Side-chain substitutions in a minibinder for aspartate/glutamate leucyltransferase

The surface that the binder covers on bacterial aspartate/glutamate leucyltransferase is built mainly from strands and loops, with a few helical residues, and it mixes aromatic and aliphatic side chains with polar and charged ones.

The target sequence: MNDTRPLRFFRTPRQDCPYLEEEVAVQRLVDPHRELDPPTYTDLLAAGYRRSGCLVYRPDCPECSACRAARIPVAEFRPTRGQRRTSRRNADLRVRLRPPRITAENFELYRRYLAARHRGGGMDDPTPEQFLEFFTCHWCPTLFLELTDGTGRLLAVAVTDVLEDGLSAVYTFFDPDLPRRGLGVQAILTQIQLARARGLEWLYLGYWIPDSPKMAYKVDFRPVELFEEGAWHRWEERPRPGDG

The starting design, a minibinder of 72 residues: SWIKMVLRQFLGYMQRLHKIVKDERVKRQLKDQIKETEETLAGNSGHSQMMEVLFKIRSLLVANGLWKPVGQ

Predicted structure:
Amino acid sequence: MNDTRPLRFFRTPRQDCPYLEEEVAVQRLVDPHRELDPPTYTDLLAAGYRRSGCLVYRPDCPECSACRAARIPVAEFRPTRGQRRTSRRNADLRVRLRPPRITAENFELYRRYLAARHRGGGMDDPTPEQFLEFFTCHWCPTLFLELTDGTGRLLAVAVTDVLEDGLSAVYTFFDPDLPRRGLGVQAILTQIQLARARGLEWLYLGYWIPDSPKMAYKVDFRPVELFEEGAWHRWEERPRPGDG
Amino acid sequence: SWIKMVLRQFLGYMQRLHKIVKDERVKRQLKDQIKETEETLAGNSGHSQMMEVLFKIRSLLVANGLWKPVGQ
């Protein structure tokens, strides 16, 4: 039985922004104890929210609008020359869709990914329980989109939420010893292909932050829409004709 | 992680509230919740444990009119 009470929203207290020096961060949270359903979660993503575990939030910073949710209209998507090259380089990979469960293989891939990505950064060694709690939430339909090579070796896992109007790229981890494959890019290309094959409209990518190298790549997938001032807008890298 | 950042935001807020709140029952509730939040952040707590703490913080603050809902 779905909870029919109106959603309540709350702002966090102010804190220094983790992404931009000298900025103040505030998040707007969906009531932390509220269990959502897929239609409500879809509406929240369309309103610029995202999740971490069961926590659903969006930026609500008082003087900053740099964090903008991104989504790709998958029917209109056109890969760049480099993205087509990445796809050809990975033509040997097989795509498997799995329920979001831990295996020895996917957990070891995650540990290797974290070790390589955060070397010297003081990351805690995750437990198997923490692994699933980070990626999943009981009210949310989630799948693991797996990329395996010709020998069956797991090379990448893209944690993917299934929405009424699209897919959401929640988190991707991949073999850090294969940088030439471009597995991060390949995972997104594969998610776009899956959304198209299912007749869905969007791939949600989370937040784009132009001055953060880890977050800046999201506008490389074109066309892309960014959430600004309560609405989605088609992002254009070059100025409009006549603007300069 | 995002949940840890949120818990630190609320820890700081509860500590400031504890200094100024005059109702002794609320002051004690804040002290207890501050302690639990500090222990959770200091430990290797899982996401589920941190969400439970966030729920307790929300319940405490909303019940006492110290954290009010906003629009979507």
């Amino acid at each position: 039985m779905n909870d029919t009470r109106p959603l309540r929203f709350f702002r966090t207290p102010r804190q220094d922004c983790p992404y931009l020096e000298e900025e103040v961060a505030v998040q707007r949270l969906v009531d932390p104890h509220r269990e959502l359903d897929p239609p409500t979660y879809t509406d929240l993503l369309a309103a610029g929210y995202r999740r971490s575990g069961c926590l659903v939030y969006r930026p609500d910073c008082p003087e900053c609008s740099a964090c903008r949710a991104a989504r790709i209209p998958v029917a209109e998507f056109r890969p760049t020359r480099g993205q087509r090259r990445t796809s050809r380089r990975n033509a040997d990979l097989r795509v498997r869709l799995r329920p979001p469960r831990i295996t020895a293989e996917n957990f070891e891939l995650y540990r290797r990914y974290l070790a390589a990505r955060h070397r010297g950064g003081g990351m805690d060694d995750p437990t198997p329980e923490q692994f699933l709690e980070f990626f999943t939430c009981h009210w949310c339909p989630t799948l693991f989109l797996e990329l395996t090579d010709g020998t069956g070796r797991l090379l990448a896992v893209a944690v993917t939420d299934v929405l009424e109007d699209g897919l959401s790229a929640v988190y991707t981890f991949f073999d850090p010893d294969l940088p030439r494959r471009g597995l991060g890019v390949q995972a997104i290309l594969t998610q776009i292909q899956l959304a198209r094959a299912r007749g869905l409209e969007w791939l949600y990518l989370g937040y784009w932050i132009p001055d953060s190298p880890k977050m800046a790549y999201k506008v490389d997938f074109r066309p892309v829409e960014l959430f600004e001032e309560g609405a989605w807008h088609r992002w254009e890298e070059r100025p409009r004709p006549g603007d300069g | 992680s995002w949940i840890k950042m949120v818990l630190r935001q609320f820890l700081g807020y509860m500590q400031r509230l504890h200094k100024i709140v005059k109702d002794e029952r609320v002051k004690r509730q804040l002290k207890d919740q501050i302690k639990e939040t500090e222990e959770t952040l200091a430990g290797n707590s899982g996401h589920s444990q941190m969400m439970e703490v966030l729920f307790k913080i929300r319940s405490l603050l909303v019940a006492n009119g110290l954290w009010k809902p906003v629009g979507q």

Nothing here is measured in a laboratory: structures and outcomes alike are computed predictions. Each candidate carries one substitution and is compared with its parent, the best design up to that point.

1. The starting design has no reliable modelled placement on the target, so its residues have no contacts to go by. Where does a candidate with phenylalanine in place of Pro69, in a binder loop, stand relative to this parent? Behind it in predicted binding. The candidate cannot be placed reliably either, so contacts offer no explanation. Proline restricts the backbone, and the loop may benefit from that stiffness.

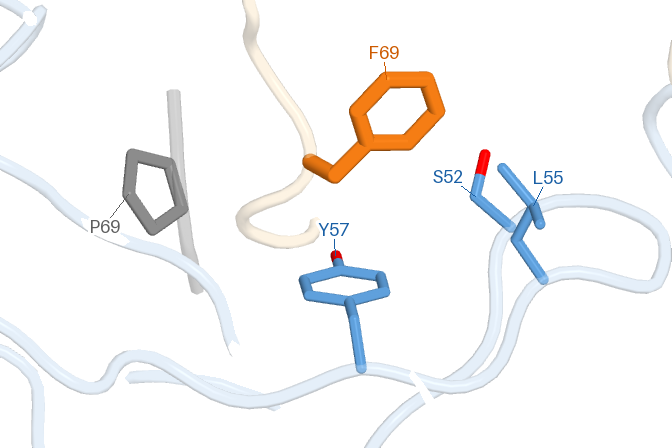
Phenylalanine (orange) in place of binder Pro69 (gray), with the old binder laid onto the new pose and target Ser52, Leu55 and Tyr57 in blue. These views use one predicted model apiece and draw its polar contacts as dashes; the text counts only contacts that most of the models share.

2. Met51 lies in the binder's third helix, its partners still unknown. Does glycine in place of Met51 compromise recognition of the target? Yes, predicted recognition suffers, and the binder's position remains uncertain. Glycine removes a hydrophobic side chain and tends to destabilize helices, and either effect could be responsible.

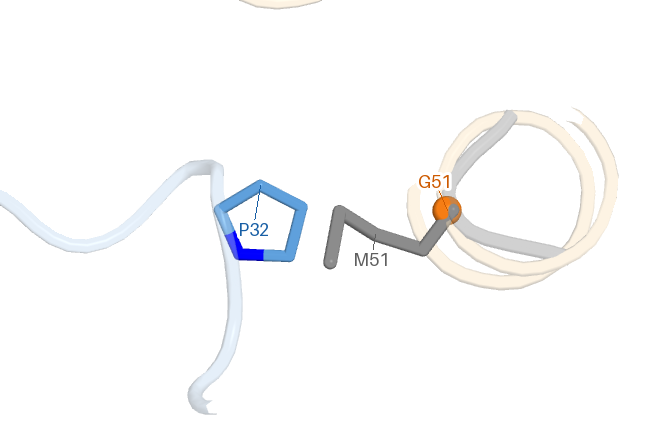
Glycine in place of binder Met51, with the old binder laid onto the new pose and target Pro32 drawn.

3. How would you describe the impact of tryptophan in place of Val70, another binder loop residue without assignable contacts? Negative, most likely, according to the prediction. No trustworthy arrangement of the complex emerges, so it is only a guess that the large indole is hard to accommodate.

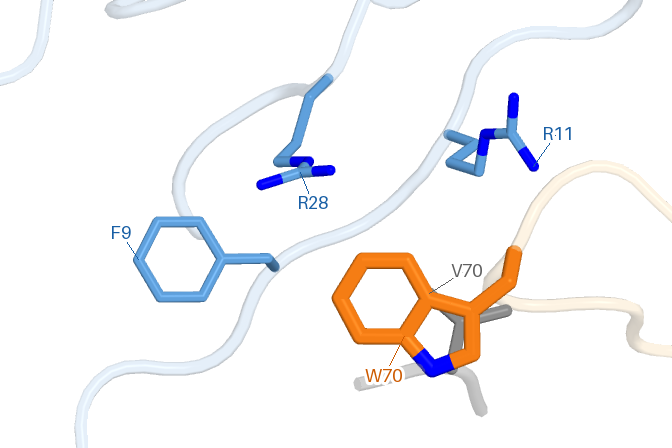
Tryptophan in place of binder Val70, with the old binder laid onto the new pose and target Phe9, Arg11 and Arg28 drawn.

4. Where does aspartate in place of binder Pro69 leave the design, relative to the same unplaced parent? Behind in predicted binding, and still without a dependable position. A small acid and a large aromatic both fall short here, which suggests that losing proline is their shared cost.

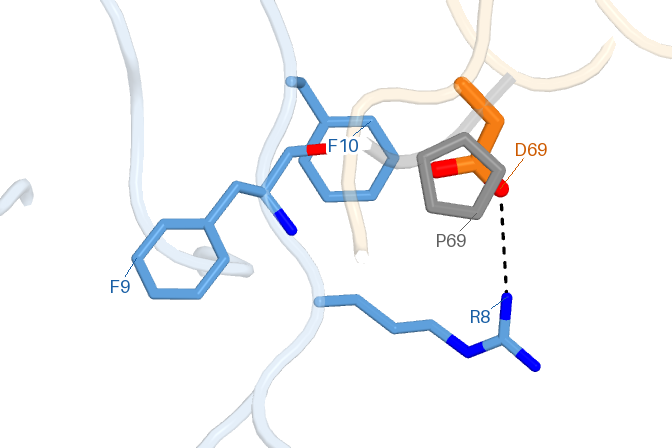
Aspartate in place of binder Pro69, with target Arg8, Phe9 and Phe10.

5. Gln72 ends the binder chain and has no established partners. Does tyrosine in place of Gln72 compromise recognition? Yes, it is predicted to. The complex is too uncertain to show why, and the starting design remains the parent.

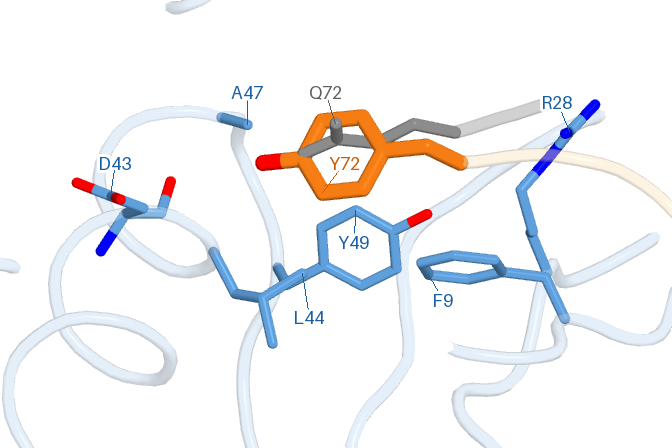
Tyrosine in place of binder Gln72, with target Phe9, Leu44, Ala47 and Tyr49.

6. Phe55 sits in the binder's third helix, also without known contacts. What impact does lysine in place of Phe55 have on binding? A positive one, by prediction, and this candidate becomes the parent. The binder now takes a credible position, with Lys55 lying against target Pro32 and His33 and forming a backbone hydrogen bond to His33. A flexible chain with a polar tip plausibly suits this target loop better than a rigid ring does.

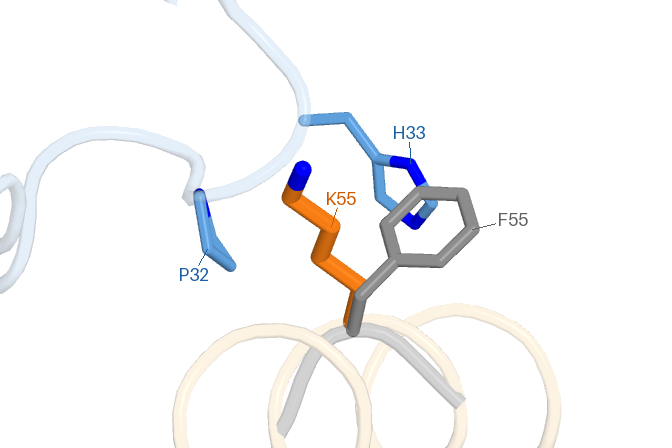
Lysine in place of binder Phe55, with target Pro32 and His33.

7. In the new parent, binder Gln72 touches target Phe9 and makes backbone hydrogen bonds to target Tyr49 and Arg58. Where does phenylalanine in place of Gln72 stand? About level in predicted binding, so glutamine stays. The ring meets target Phe9, Leu44, Ala47 and Tyr49, but the bond to target Arg58 disappears, as does the contact of binder Val6 with target Leu29. The gains and losses may cancel.

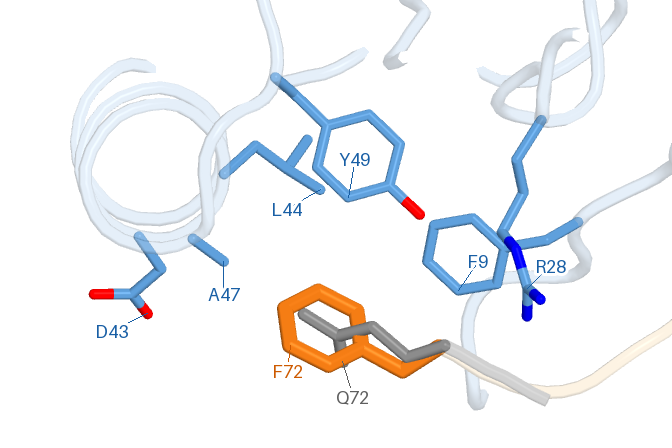
Phenylalanine in place of binder Gln72, with target Phe9, Leu44, Ala47 and Tyr49.

8. Val6, in the binder's first helix, rests against target Thr12 and Leu29. Does phenylalanine in place of Val6 compromise recognition? No, predicted recognition is essentially unaffected, and valine is retained. The ring keeps both partners and also reaches target Gln27, Leu55 and Tyr57. Meanwhile binder Gln9 loses its hydrogen bond to target Thr12 and its packing against Thr12 and Pro13, so the added bulk seems to gain contact at a neighbour's expense.

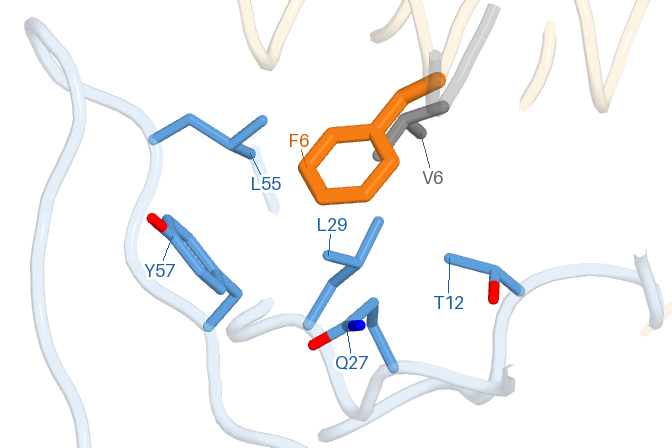
Phenylalanine in place of binder Val6, with target Thr12, Gln27, Leu29, Leu55 and Tyr57.

9. The binder loop residue Trp67 lies against target Phe10 and Arg11 and hydrogen-bonds to the backbone of Arg11. How would you describe the impact of tyrosine in place of Trp67? Strongly negative for predicted binding, so tryptophan stays. The binder no longer has a reliable placement. Although tyrosine is also aromatic and can donate a hydrogen bond, its smaller ring and differently positioned donor probably cannot supply the packing and the bond together.

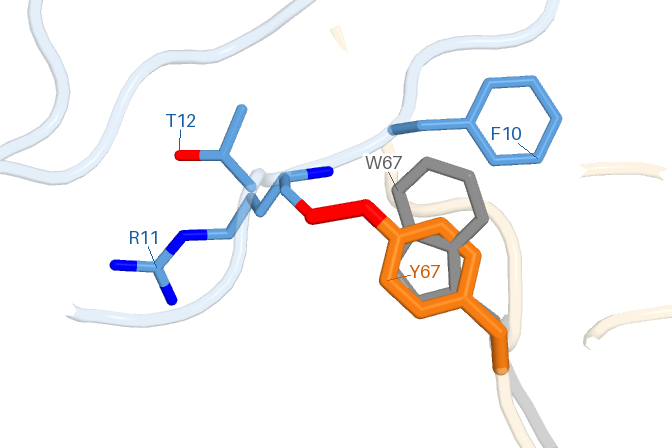
Tyrosine in place of binder Trp67, with target Phe10, Arg11 and Thr12.

10. Trp2, in the binder's first helix, contacts target Gln27, Ser52 and Tyr57. Where does methionine in place of Trp2 stand relative to the parent? Far ahead in predicted binding, and it is carried forward along with Lys55. Met2 keeps target Gln27 and Tyr57 and exchanges Ser52 for the hydrophobic Leu55. A slimmer nonpolar chain probably settles onto these strand residues more easily than a broad indole.

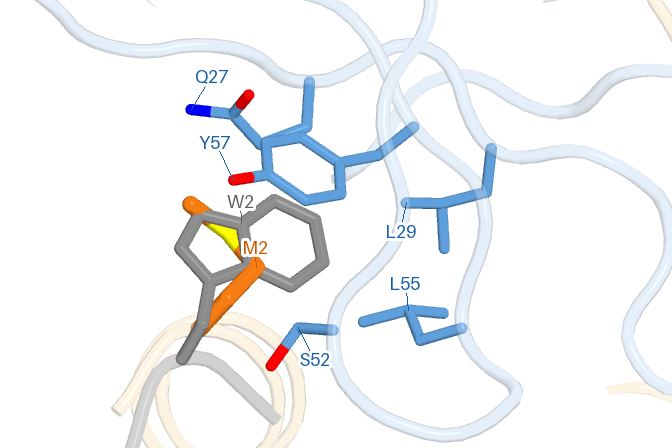
Methionine in place of binder Trp2, with target Gln27, Ser52, Leu55 and Tyr57.

11. Binder Pro69 now rests on target Phe10. Does valine in place of Pro69 compromise recognition? Yes, the computed interaction weakens, and proline stays. Valine touches target Arg8 as well as Phe10, but binder Val62 and Val70 both lose contact with that phenylalanine, and binder Ser48 no longer packs against target Glu133. As with the earlier substitutions here, proline's likely contribution is to hold the loop in a shape that serves other residues.

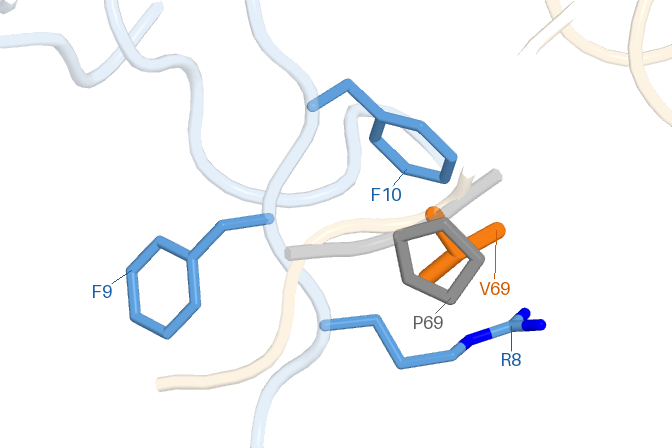
Valine in place of binder Pro69, with target Arg8, Phe9 and Phe10.

12. Binder Lys55 lies along target Pro32 and His33, with a backbone hydrogen bond to the latter. What is the impact of glutamine in place of Lys55? Most likely negligible, the prediction says, so lysine remains. Glutamine preserves those contacts and adds a hydrogen bond to the backbone of Pro32. Elsewhere, binder Asn44 gains a hydrogen bond to target Gln130, while binder Trp67 loses touch with target Thr12 and Pro13. The positive charge appears dispensable.

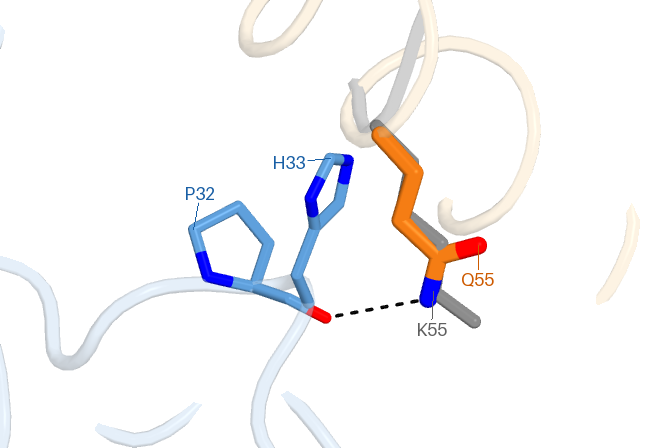
Glutamine in place of binder Lys55, with target Pro32 and His33.

13. With Met2 present, where does phenylalanine in place of binder Lys55 stand, restoring the starting residue beside target Pro32 and His33? Behind the parent in predicted binding. The ring touches only His33. Binder Arg58 stops packing against that histidine and binder Ser59 loses its hydrogen bond to it, although binder Gln9 gains one to target Gln27. The ring apparently disturbs how this part of the helix meets the target loop.

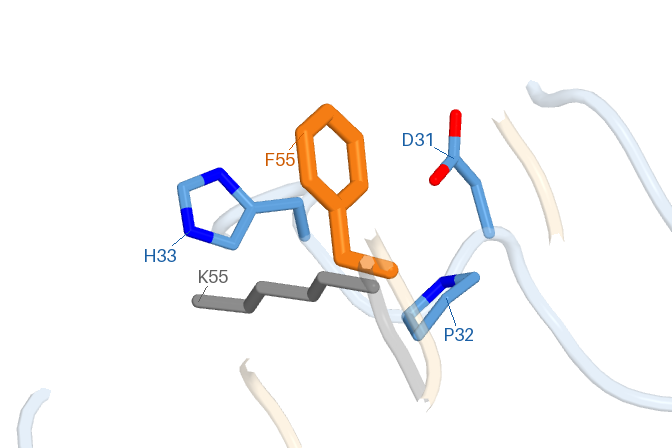
Phenylalanine in place of binder Lys55, with target Asp31, Pro32 and His33.

14. Binder Met2 nestles against target Gln27, Leu55 and Tyr57. Does isoleucine in place of Met2 compromise recognition? No, modelled recognition is about the same, and methionine is kept. Isoleucine meets the same partners, which suggests that moderate size and hydrophobicity matter more here than sulfur or an unbranched chain.

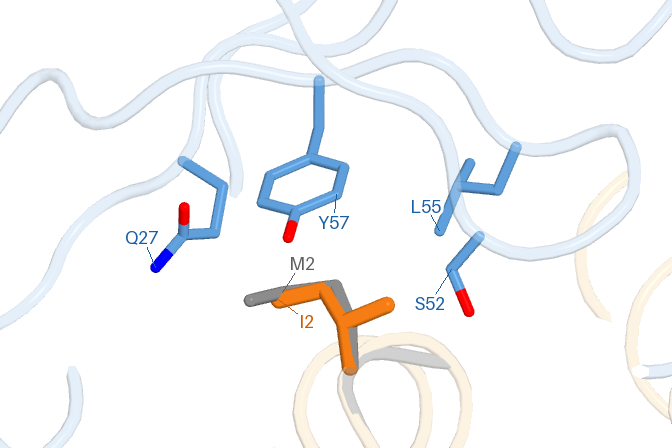
Isoleucine in place of binder Met2, with target Gln27, Ser52, Leu55 and Tyr57.

15. How would you describe the impact of tyrosine in place of binder Lys55, the partner of target Pro32 and His33? It is predicted to be negative, leaving the parent unchanged. Like phenylalanine, tyrosine touches only His33, and binder Arg58 and Ser59 lose their interactions with that residue. Binder Ser48 also loses its packing against target Glu133, while binder Met5 reaches target Gln15. A hydroxyl does not rescue the ring, so shape is the likelier problem.

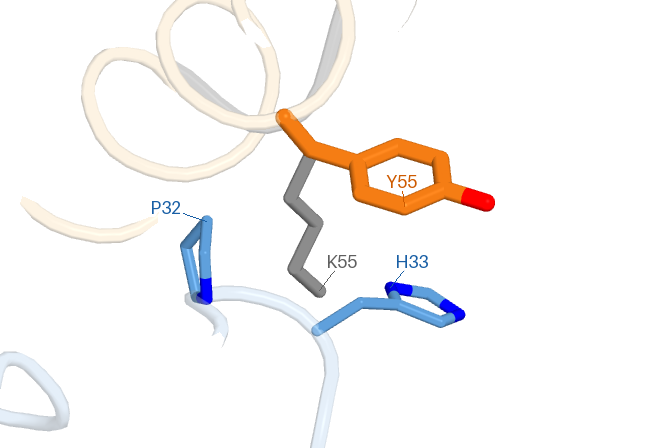
Tyrosine in place of binder Lys55, with target Pro32 and His33.

16. Arg58, in the binder's third helix, contacts target Phe10, Pro32 and His33, forms a salt bridge with target Asp31 and sits near the like charge of target Arg8. Where does isoleucine in place of Arg58 stand? Far ahead in predicted binding, and it is adopted. Ile58 keeps the same packing partners without either charge interaction. Binder Met5 gains contact with target Gln15, and binder Trp67 leaves target Phe10. Relief of the repulsion, together with a compact hydrophobic fit, probably outweighs the lost salt bridge.

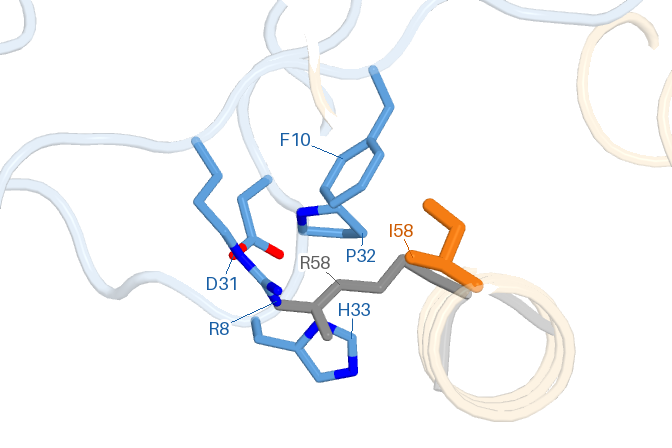
Isoleucine in place of binder Arg58, with target Arg8, Phe10, Asp31, Pro32 and His33.

The best design overall has methionine in place of Trp2, lysine in place of Phe55 and isoleucine in place of Arg58. Its predicted binding is far better than that of the start, and its interface is modelled with confidence.

Its sequence: SMIKMVLRQFLGYMQRLHKIVKDERVKRQLKDQIKETEETLAGNSGHSQMMEVLKKIISLLVANGLWKPVGQ

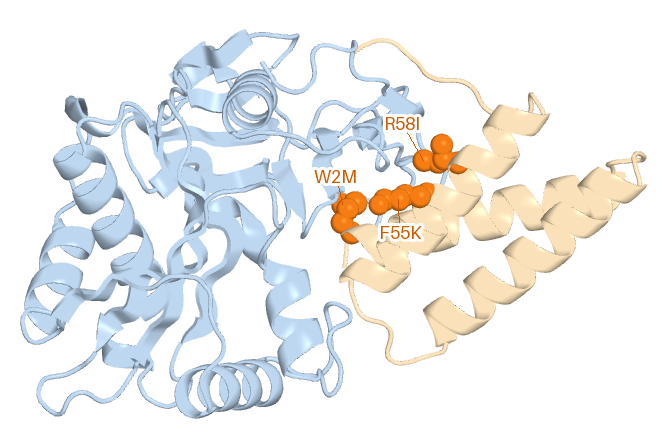
The whole final complex, with the target pale blue, the binder pale orange and the side chains that differ from the start as orange spheres.

In the binder's first helix, the predictions favor a medium-sized hydrophobic residue at position 2, methionine or isoleucine, against target Gln27, Leu55 and Tyr57. Valine suffices at position 6, with binder Gln9 hydrogen-bonding to target Thr12. In the third helix they favor a flexible, polar-tipped residue at position 55, lysine or glutamine, against target Pro32 and His33, and an uncharged hydrophobic residue such as isoleucine at 58. In the binder's terminal loop they favor Trp67, bonded to the backbone of target Arg11, and Pro69 against target Phe10.

The same predictions argue against tryptophan at binder position 2, phenylalanine or tyrosine at 55, arginine at 58 near target Arg8, and replacement of Trp67 or Pro69. Glycine at 51, tryptophan at 70 and tyrosine at 72 also fare worse, though only tested in a binder with no reliable placement. Phenylalanine at 6 or 72 touches more of the target but gives up existing contacts and brings no predicted gain.